Designing a minibinder against HisF

The target is imidazole glycerol phosphate synthase subunit HisF: MLTKRIIPCLDMRGGKVVKGINFQNIKEVGDPPTMAIDYEGQGADEITFLDISASQEERATMLDVVTKTAEGLNIPLCVGGGIRTAQDVRNTLNAGADKVSINSAAVQNPDIITECSDAFGCQCIVVAIDGKWKDNHWEVVTHGGTRFTGIDVLEWAKEAEDRGAGEILFTSMDADGVKTGYDIEPTRLIADEVSIPVIASGGCGSKEHILEVFQQTNVSAALAASIFHYKEYTVAEVKEYLRDNGVCVR

The starting binder has 66 residues: MEIFDYFKKLKYYVNSDEVFNYVKNIILTEPALGKKIFFKFIFVFSAYLTEEQLEELKKLADKVKD

Predicted structure:
């Protein structure tokens, strides 16, 4: 049986953390490599960087940060955001990332999934799926949740698997930032639909929400940001809570 | 051989025993790759391994002579 994973996520632009900016304005706030190493020390199982950089200069700075982070980490590093081509994936893996997350580029050109899987191995390829409720289904959205695609989330998750994705990162845009829990129903349906690992994202506001998503769905991992960045919990505290409630966590 | 050539030999719907046996075989038969490379394999495949399998691979990689 696969053990469950806890994955802190850093939202970044130009090599700086942009989400959770409050702690960036505190004198004790470290840089992204330092934050990632601190989360590893707390017991994090993986780290995800989500890059929202808009320019080539910002992207190049991001790759330098990926390299410095990977040199110091002894857990997997996943990098997503702004990935458009197989060359972008290669550059990111060569910079030191262990996995690369692809979102809107895969929706626009699904062949990129197979191209990357054939070139680098399916274990390196995460397909990120953003979903939102519309017209009696969960629909794939892009552009930070502002563009509906007409594509059913469950159908897309299965297609991504069939095309060679190694993992699915599912974010409910209905739950994202709300802190009332992960969106259980679409998350459960996706995790039941595919055979590859699914990472739950969006809506985490407490350790109880992480317990809930592991108890109510077959996800292999829970991704969270604010509860860790605002120091409401350490990763170790969350893991102890999960173990005390019968979840097999690393 | 490029590191990606090792990664892409495992294809869709790989179960944890296949992943474990593949990585274990590399560690046992290609010790010249070194500990750093073995831990890279362990990290890349970690999502597909049980905790027991992961811990066993880490112990095996640590025992390999430089």
């Amino acid at each position: 049986m696969l053990t469950k994973r806890i994955i802190p996520c850093l939202d970044m632009r130009g090599g700086k953390v942009v989400k959770g900016i409050n702690f960036q304005n505190i004198k004790e706030v470290g840089d992204p490599p330092t934050m990632a190493i601190d989360y590893e020390g707390q017991g994090a199982d993986e780290i995800t960087f989500l890059d929202i950089s808009a320019s080539q200069e910002e992207r190049a700075t991001m790759l330098d940060v990926v390299t410095k982070t990977a040199e110091g980490l002894n857990i997997p590093l996943c990098v997503g955001g702004g990935i458009r081509t197989a060359q972008d994936v290669r550059n990111t893996l060569n910079a030191g990332a262990d996995k690369v997350s692809i979102n809107s580029a895969a929706v626009q050109n699904p062949d990129i999934i197979t191209e990357c899987s054939d070139a680098f191995g399916c274990q390196c390829i995460v397909v990120a799926i953003d979903g939102k409720w519309k017209d009696n289904h969960w629909e794939v959205v892009t552009h930070g949740g502002t563009r509906f695609t007409g594509i059913d989330v469950l159908e897309w998750a299965k297609e991504a698997e069939d095309r060679g994705a190694g993992e699915i990162l599912f974010t409910s845009m209905d739950a994202d930032g709300v802190k009332t829990g992960y969106d259980i129903e679409p998350t459960r349906l996706i995790a039941d639909e595919v055979s590859i690992p699914v990472i739950a994202s969006g809506g985490c506001g407490s350790k109880e929400h992480i317990l809930e998503v592991f108890q109510q769905t077959n996800v292999s991992a829970a991704l969270a940001a604010s509860i860790f960045h605002y120091k409401e919990y350490t990763v170790a505290e969350v893991k102890e809570y999960l173990r005390d409630n019968g979840v097999c966590v690393r | 051989m490029e590191i990606f050539d090792y990664f892409k030999k495992l294809k869709y719907y790989v179960n944890s025993d296949e992943v474990f046996n593949y990585v274990k075989n590399i560690i046992l038969t290609e010790p010249a790759l070194g500990k750093k490379i073995f831990f890279k394999f362990i990290f890349v495949f970690s999502a597909y391994l049980t905790e027991e399998q992961l811990e066993e691979l880490k112990k095996l990689a640590d025992k390999v002579k430089d």

The binder's first helix lies against the target's L93, D118, F120 and C124. Its third helix covers target residues N74 to P76, D98, Q123 and P197, while its fourth reaches the target's terminal R250. All structures and binding changes here are computational predictions, not observations. Each trial makes substitutions in the binder and is compared with the incumbent, the best design so far.

True or false: E2Y, in the binder's opening loop, strengthens predicted binding. False; it gets weaker. Glutamate grazes the target's R90, whereas tyrosine only brushes N94, and the binder's F4 loses target F120. The ring seems to find little to rest on, so E2 stays.

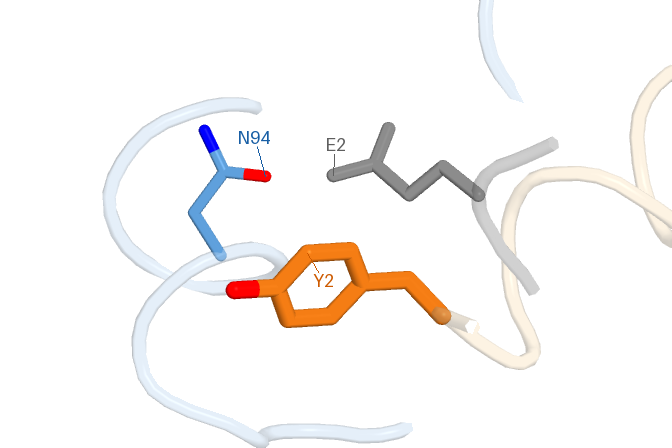
E2Y near target N94, with the old binder overlaid on the new pose, the old side chain gray, the new one orange and target residues blue. Only one of the repeated predictions is pictured each time, with dashes for its possible hydrogen bonds; the description keeps to bonds found in a majority of the models.

Does E51L, in the fourth helix, confer improved recognition of the target? Yes, predicted recognition improves. Glutamate hardly reaches the target, but leucine nestles against its T3 and R250, probably using the threonine's methyl group and the arginine's hydrocarbon stem. This variant becomes the incumbent.

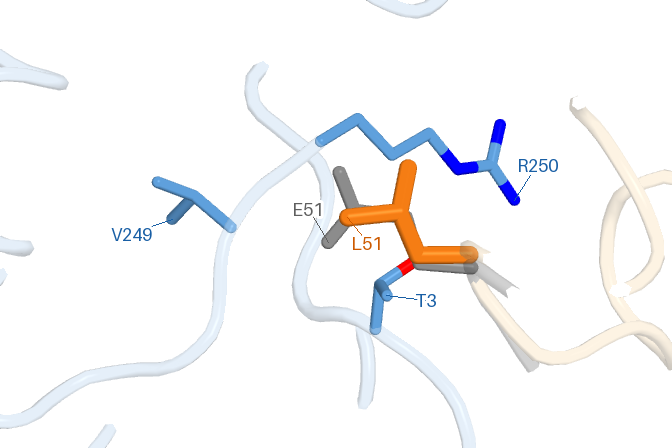
E51L with target T3, V249 and R250.

Would a variant with E2D, F4Y, K11Q and F43Y be preferred over the incumbent? No, the incumbent is predicted to bind better. The shorter D2 drops the salt bridge that E2 now makes with target R90, and Q11 trades one with D118 for a hydrogen bond to the S117 backbone. Both tyrosines keep most of their predecessors' contacts. Lost charge pairing may contribute, and none of the substitutions is kept.

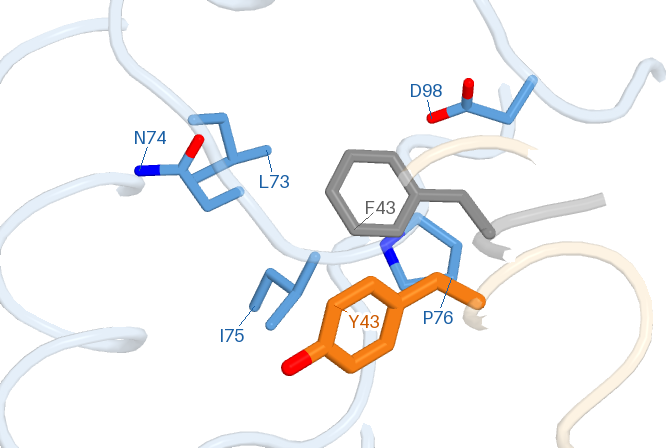
F43Y with target L73 to P76 and D98.

True or false: A47P, in the third helix, strengthens predicted binding. False; it weakens, and alanine stays. Proline presses on target R5 and P197, which alanine only skims, but the binder's K40 loses its hydrogen bonds to the G96 and A97 backbone. The rigid ring may shift how this helix sits.

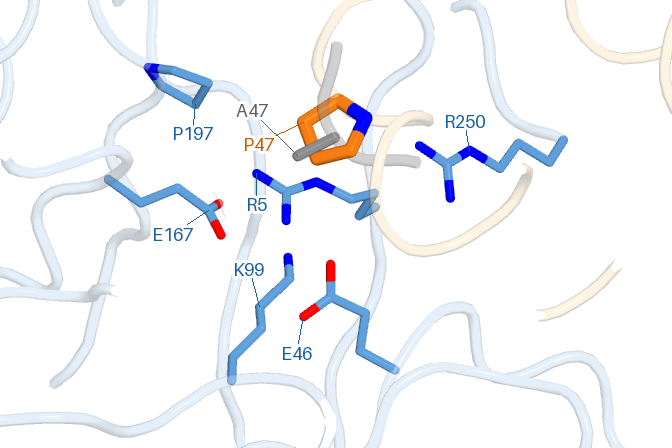
A47P with target R5, K99, P197 and R250.

Does combining F4Y, K11Q, F43Y and A47P improve recognition? No, modelled recognition worsens, and the set is dropped. Y4 gains a hydrogen bond to target R90 and P47 again meets R5 and P197. However, position 11 gives up its salt bridge and K40 again loses those backbone bonds, which may outweigh the gains.

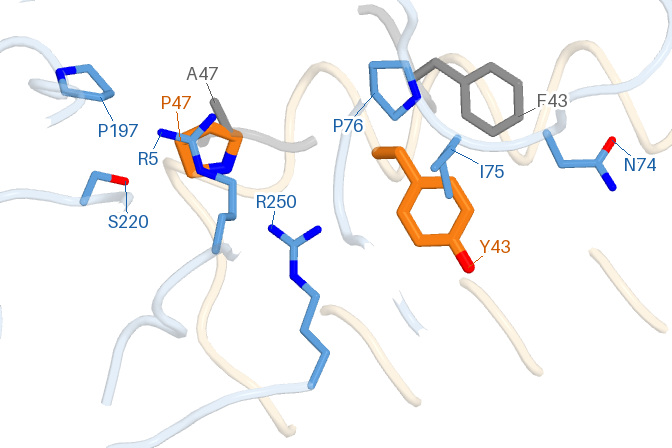
F43Y and A47P with target R5, N74 to P76, P197 and R250.

Would F7Y, F39L, F43Y and K58E together be preferred for engaging the target? Yes, this variant is predicted to bind better and becomes the incumbent. Y7 keeps the contact with target C124, L39 reaches N74 where phenylalanine had no lasting contact, and Y43 extends to R250. E58 replaces an idle positive charge with a salt bridge to R250. The binder's K36 also gains backbone partners at A70 and E71, although E2 and K11 lose their salt bridges. No single substitution can claim the gain.

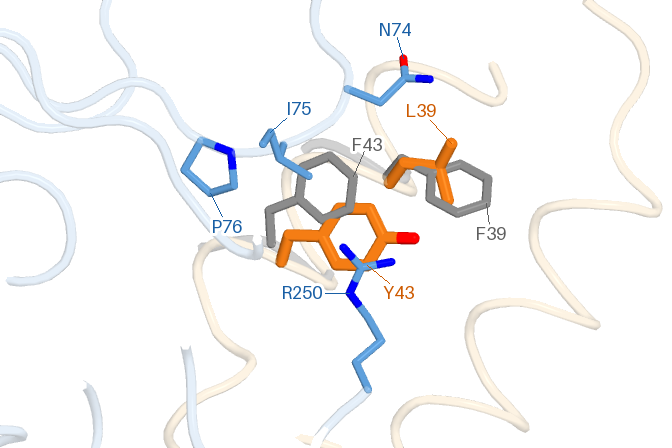
F43Y and F39L with target N74 to P76 and R250, the old binder overlaid on the new pose.

True or false: K36M, Y43R and L54Q strengthen predicted binding. False; it becomes far weaker, and the incumbent stands. Methionine cannot replace the hydrogen bonds from lysine to the backbone of target A70, E71 and L73. R43 pairs with D98 but leaves R250, while Q54 swaps leucine's packing against T3 and R250 for a hydrogen bond to R250. The new polar contacts apparently fail to cover the losses.

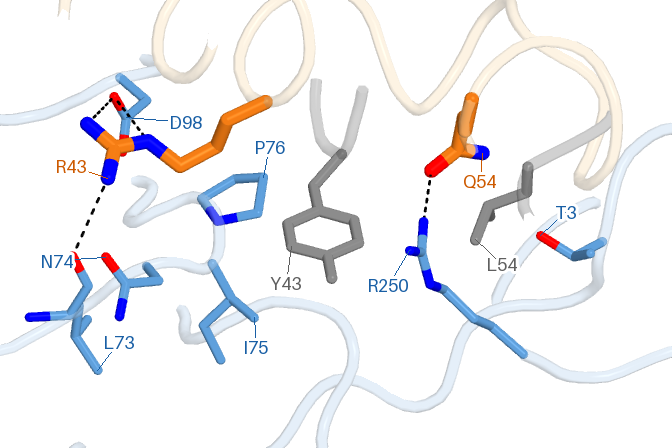
Y43R and L54Q with target T3, L73 to P76, D98 and R250.

Do Y7W, Y12I and K36E confer improved recognition? No, computed recognition worsens, so none is retained. The larger W7 adds contacts with target D98 and Q123, but I12 loses tyrosine's hold on C122 and G164. E36 forfeits lysine's hydrogen bonds, plausibly because a carboxylate cannot donate to backbone carbonyls.

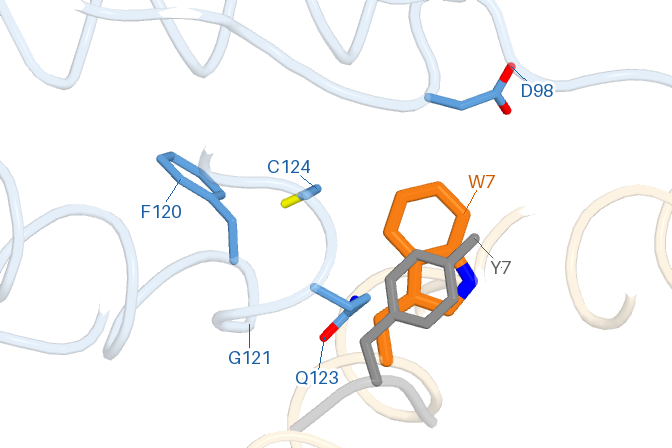
Y7W with target D98, F120, Q123 and C124.

Would K11Q alone, in the first helix, be preferred over the incumbent? No; neither is predicted to bind appreciably better, so lysine stays. K11 by now has no stable partner, while glutamine bonds to the target's S117 backbone and rests on G121 and C122. These extra contacts bring no evident benefit.

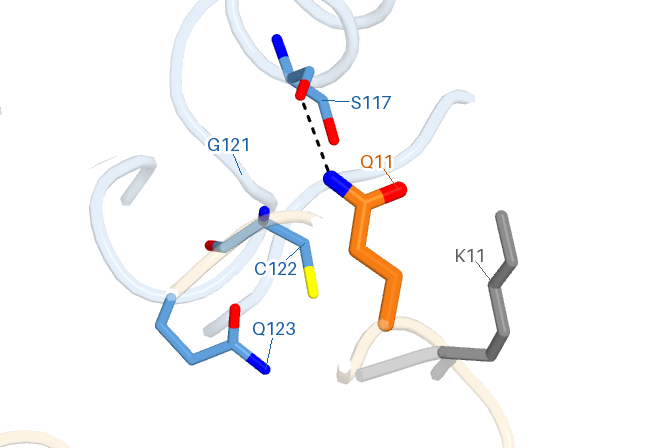
K11Q with target S117 and G121 to Q123.

True or false: A47P strengthens predicted binding in the current incumbent. False; binding is essentially unchanged, and alanine remains. Proline adds target R5 to the existing P197 contact, this time without disturbing K40. A substitution's cost can evidently depend on the design around it.

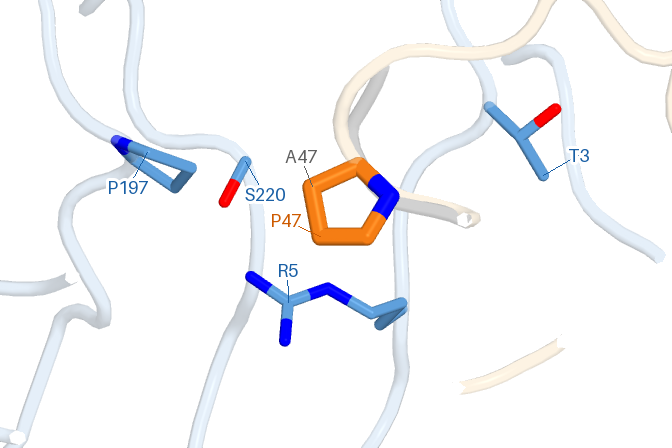
A47P with target T3, R5, P197 and S220.

Do K8L, Y12Q, K36W and K40H improve recognition of the target? No, predicted recognition is far worse, and all are discarded. The variant cannot be placed reliably, so its contacts are unknown. In the incumbent, K8 leans on target A119 and F120, Y12 on C122 and G164, K36 bonds to the backbone, and K40 pairs with D98. Removing so many supports together may be too much.

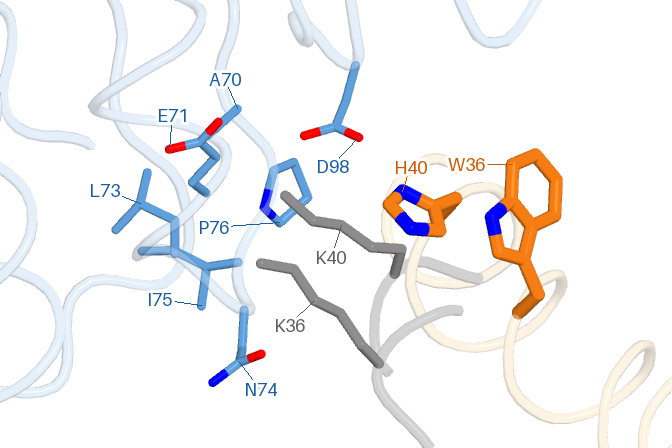
K40H and K36W with target A70, E71, L73 to P76 and D98.

Would K11Q, Y22A and A47P together be preferred over the incumbent? Yes, the variant is expected to bind better and takes its place. Q11 bonds to the target's C122 backbone, P47 meets R5 and P197, and the binder's V44 gains K99. Position 22, in the second helix, has no lasting target contact before or after. Since K11Q and A47P were each neutral alone, Y22A or the combination may act indirectly; the contacts do not settle it.

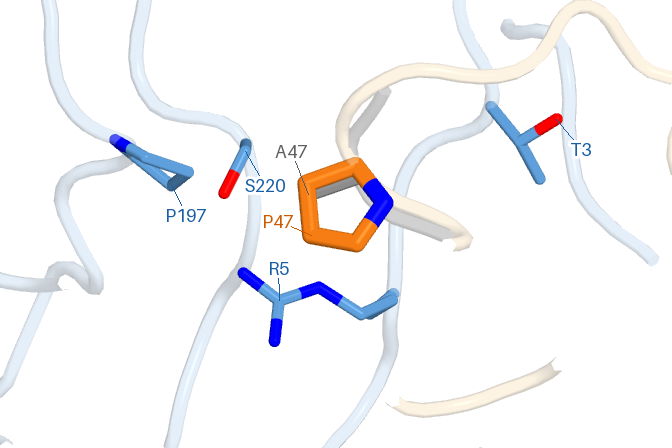
A47P with target T3, R5, P197 and S220.

True or false: F4Y, L39V, F45Y and L51W strengthen predicted binding. False; it falls sharply, and the incumbent holds. Y4 bonds to target R90 but loses C124, while V39 and Y45 keep their respective partners, N74 and Q123. W51 shifts its backbone hydrogen bond from T3 to M1. Its bulk may unsettle this end of the interface, though the blame cannot be assigned.

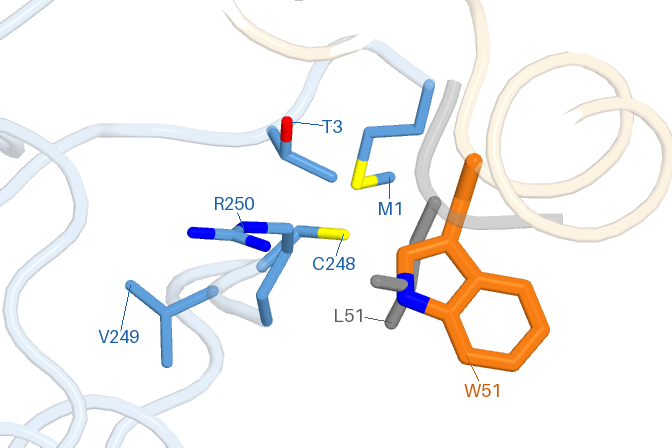
L51W with target M1, T3 and C248 to R250.

Does L54N, in the fourth helix, confer improved recognition? No, modelled recognition worsens, and leucine stays. Asparagine keeps target R250 but loses T3, and the binder's L51 loses its backbone bond to T3 as well. As the glutamine variant also suggests, a nonpolar side chain seems better at spanning these two residues.

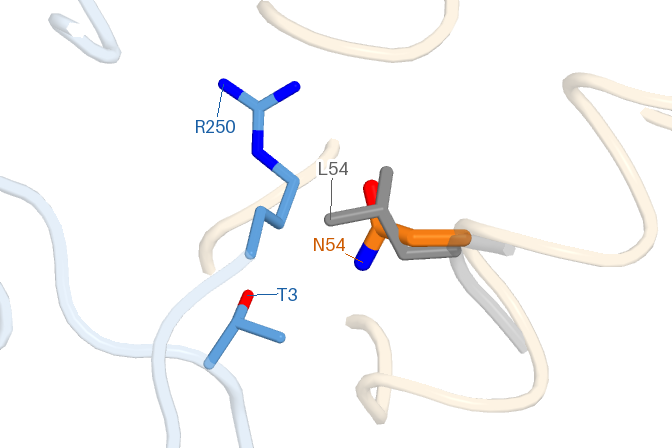
L54N with target T3 and R250.

Would Y7S, K8Q, T50N and L51T be preferred for engaging the target? No, the incumbent is predicted to bind far better and is kept. The small S7 only skims C124, where tyrosine sat snugly, and Q8 leaves A119 and F120 for D118 and G121. N50 remains peripheral, and T51 keeps leucine's partners. A loosened first helix is a plausible cause.

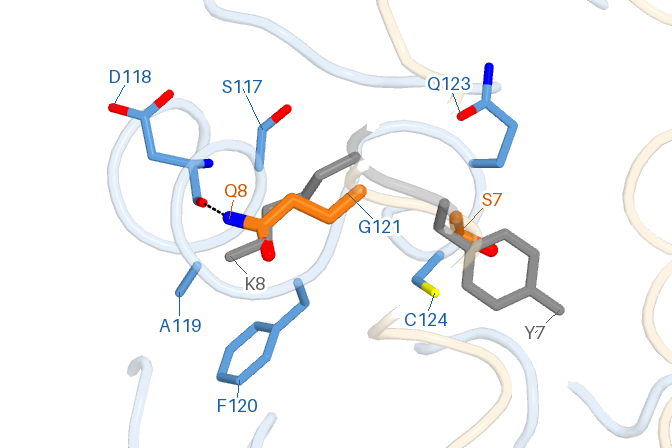
K8Q and Y7S with target S117 to G121, Q123 and C124.

The best design carries F7Y, K11Q, Y22A, F39L, F43Y, A47P, E51L and K58E. It has a confidently modelled interface and is predicted to bind far better than the start: MEIFDYYKKLQYYVNSDEVFNAVKNIILTEPALGKKIFLKFIYVFSPYLTLEQLEELEKLADKVKD

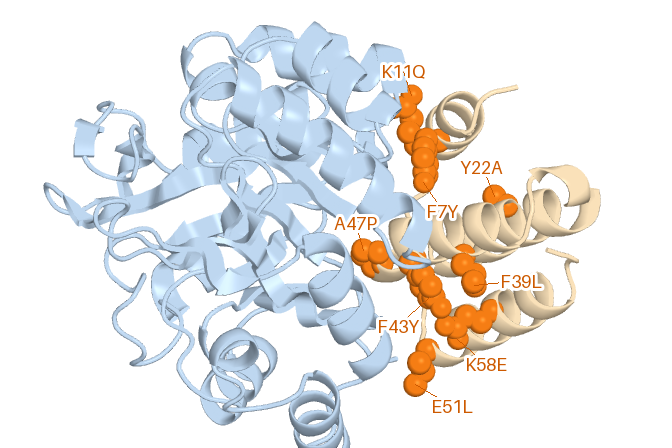
The final complex, with the target pale blue, the binder pale orange and side chains that differ from the start as orange spheres.

The predictions favor leucines at binder positions 51 and 54, by the target's T3, C248 and R250; these preferences have the clearest support from single substitutions. Evidence from combined changes favors glutamate at 58 to pair with R250, aromatic rings at 4 and 7 around F120 and C124, and lysine at 8 beside A119. In the third helix, it favors lysine at 36 for backbone hydrogen bonds, lysine at 40 for D98, and L39 and Y43 against the N74 to P76 loop. Q11 and P47 help, if at all, only in combination. The models argue against shortening position 7, replacing K36, making position 54 polar or placing tyrosine at 4, and against assuming that an added contact means better binding.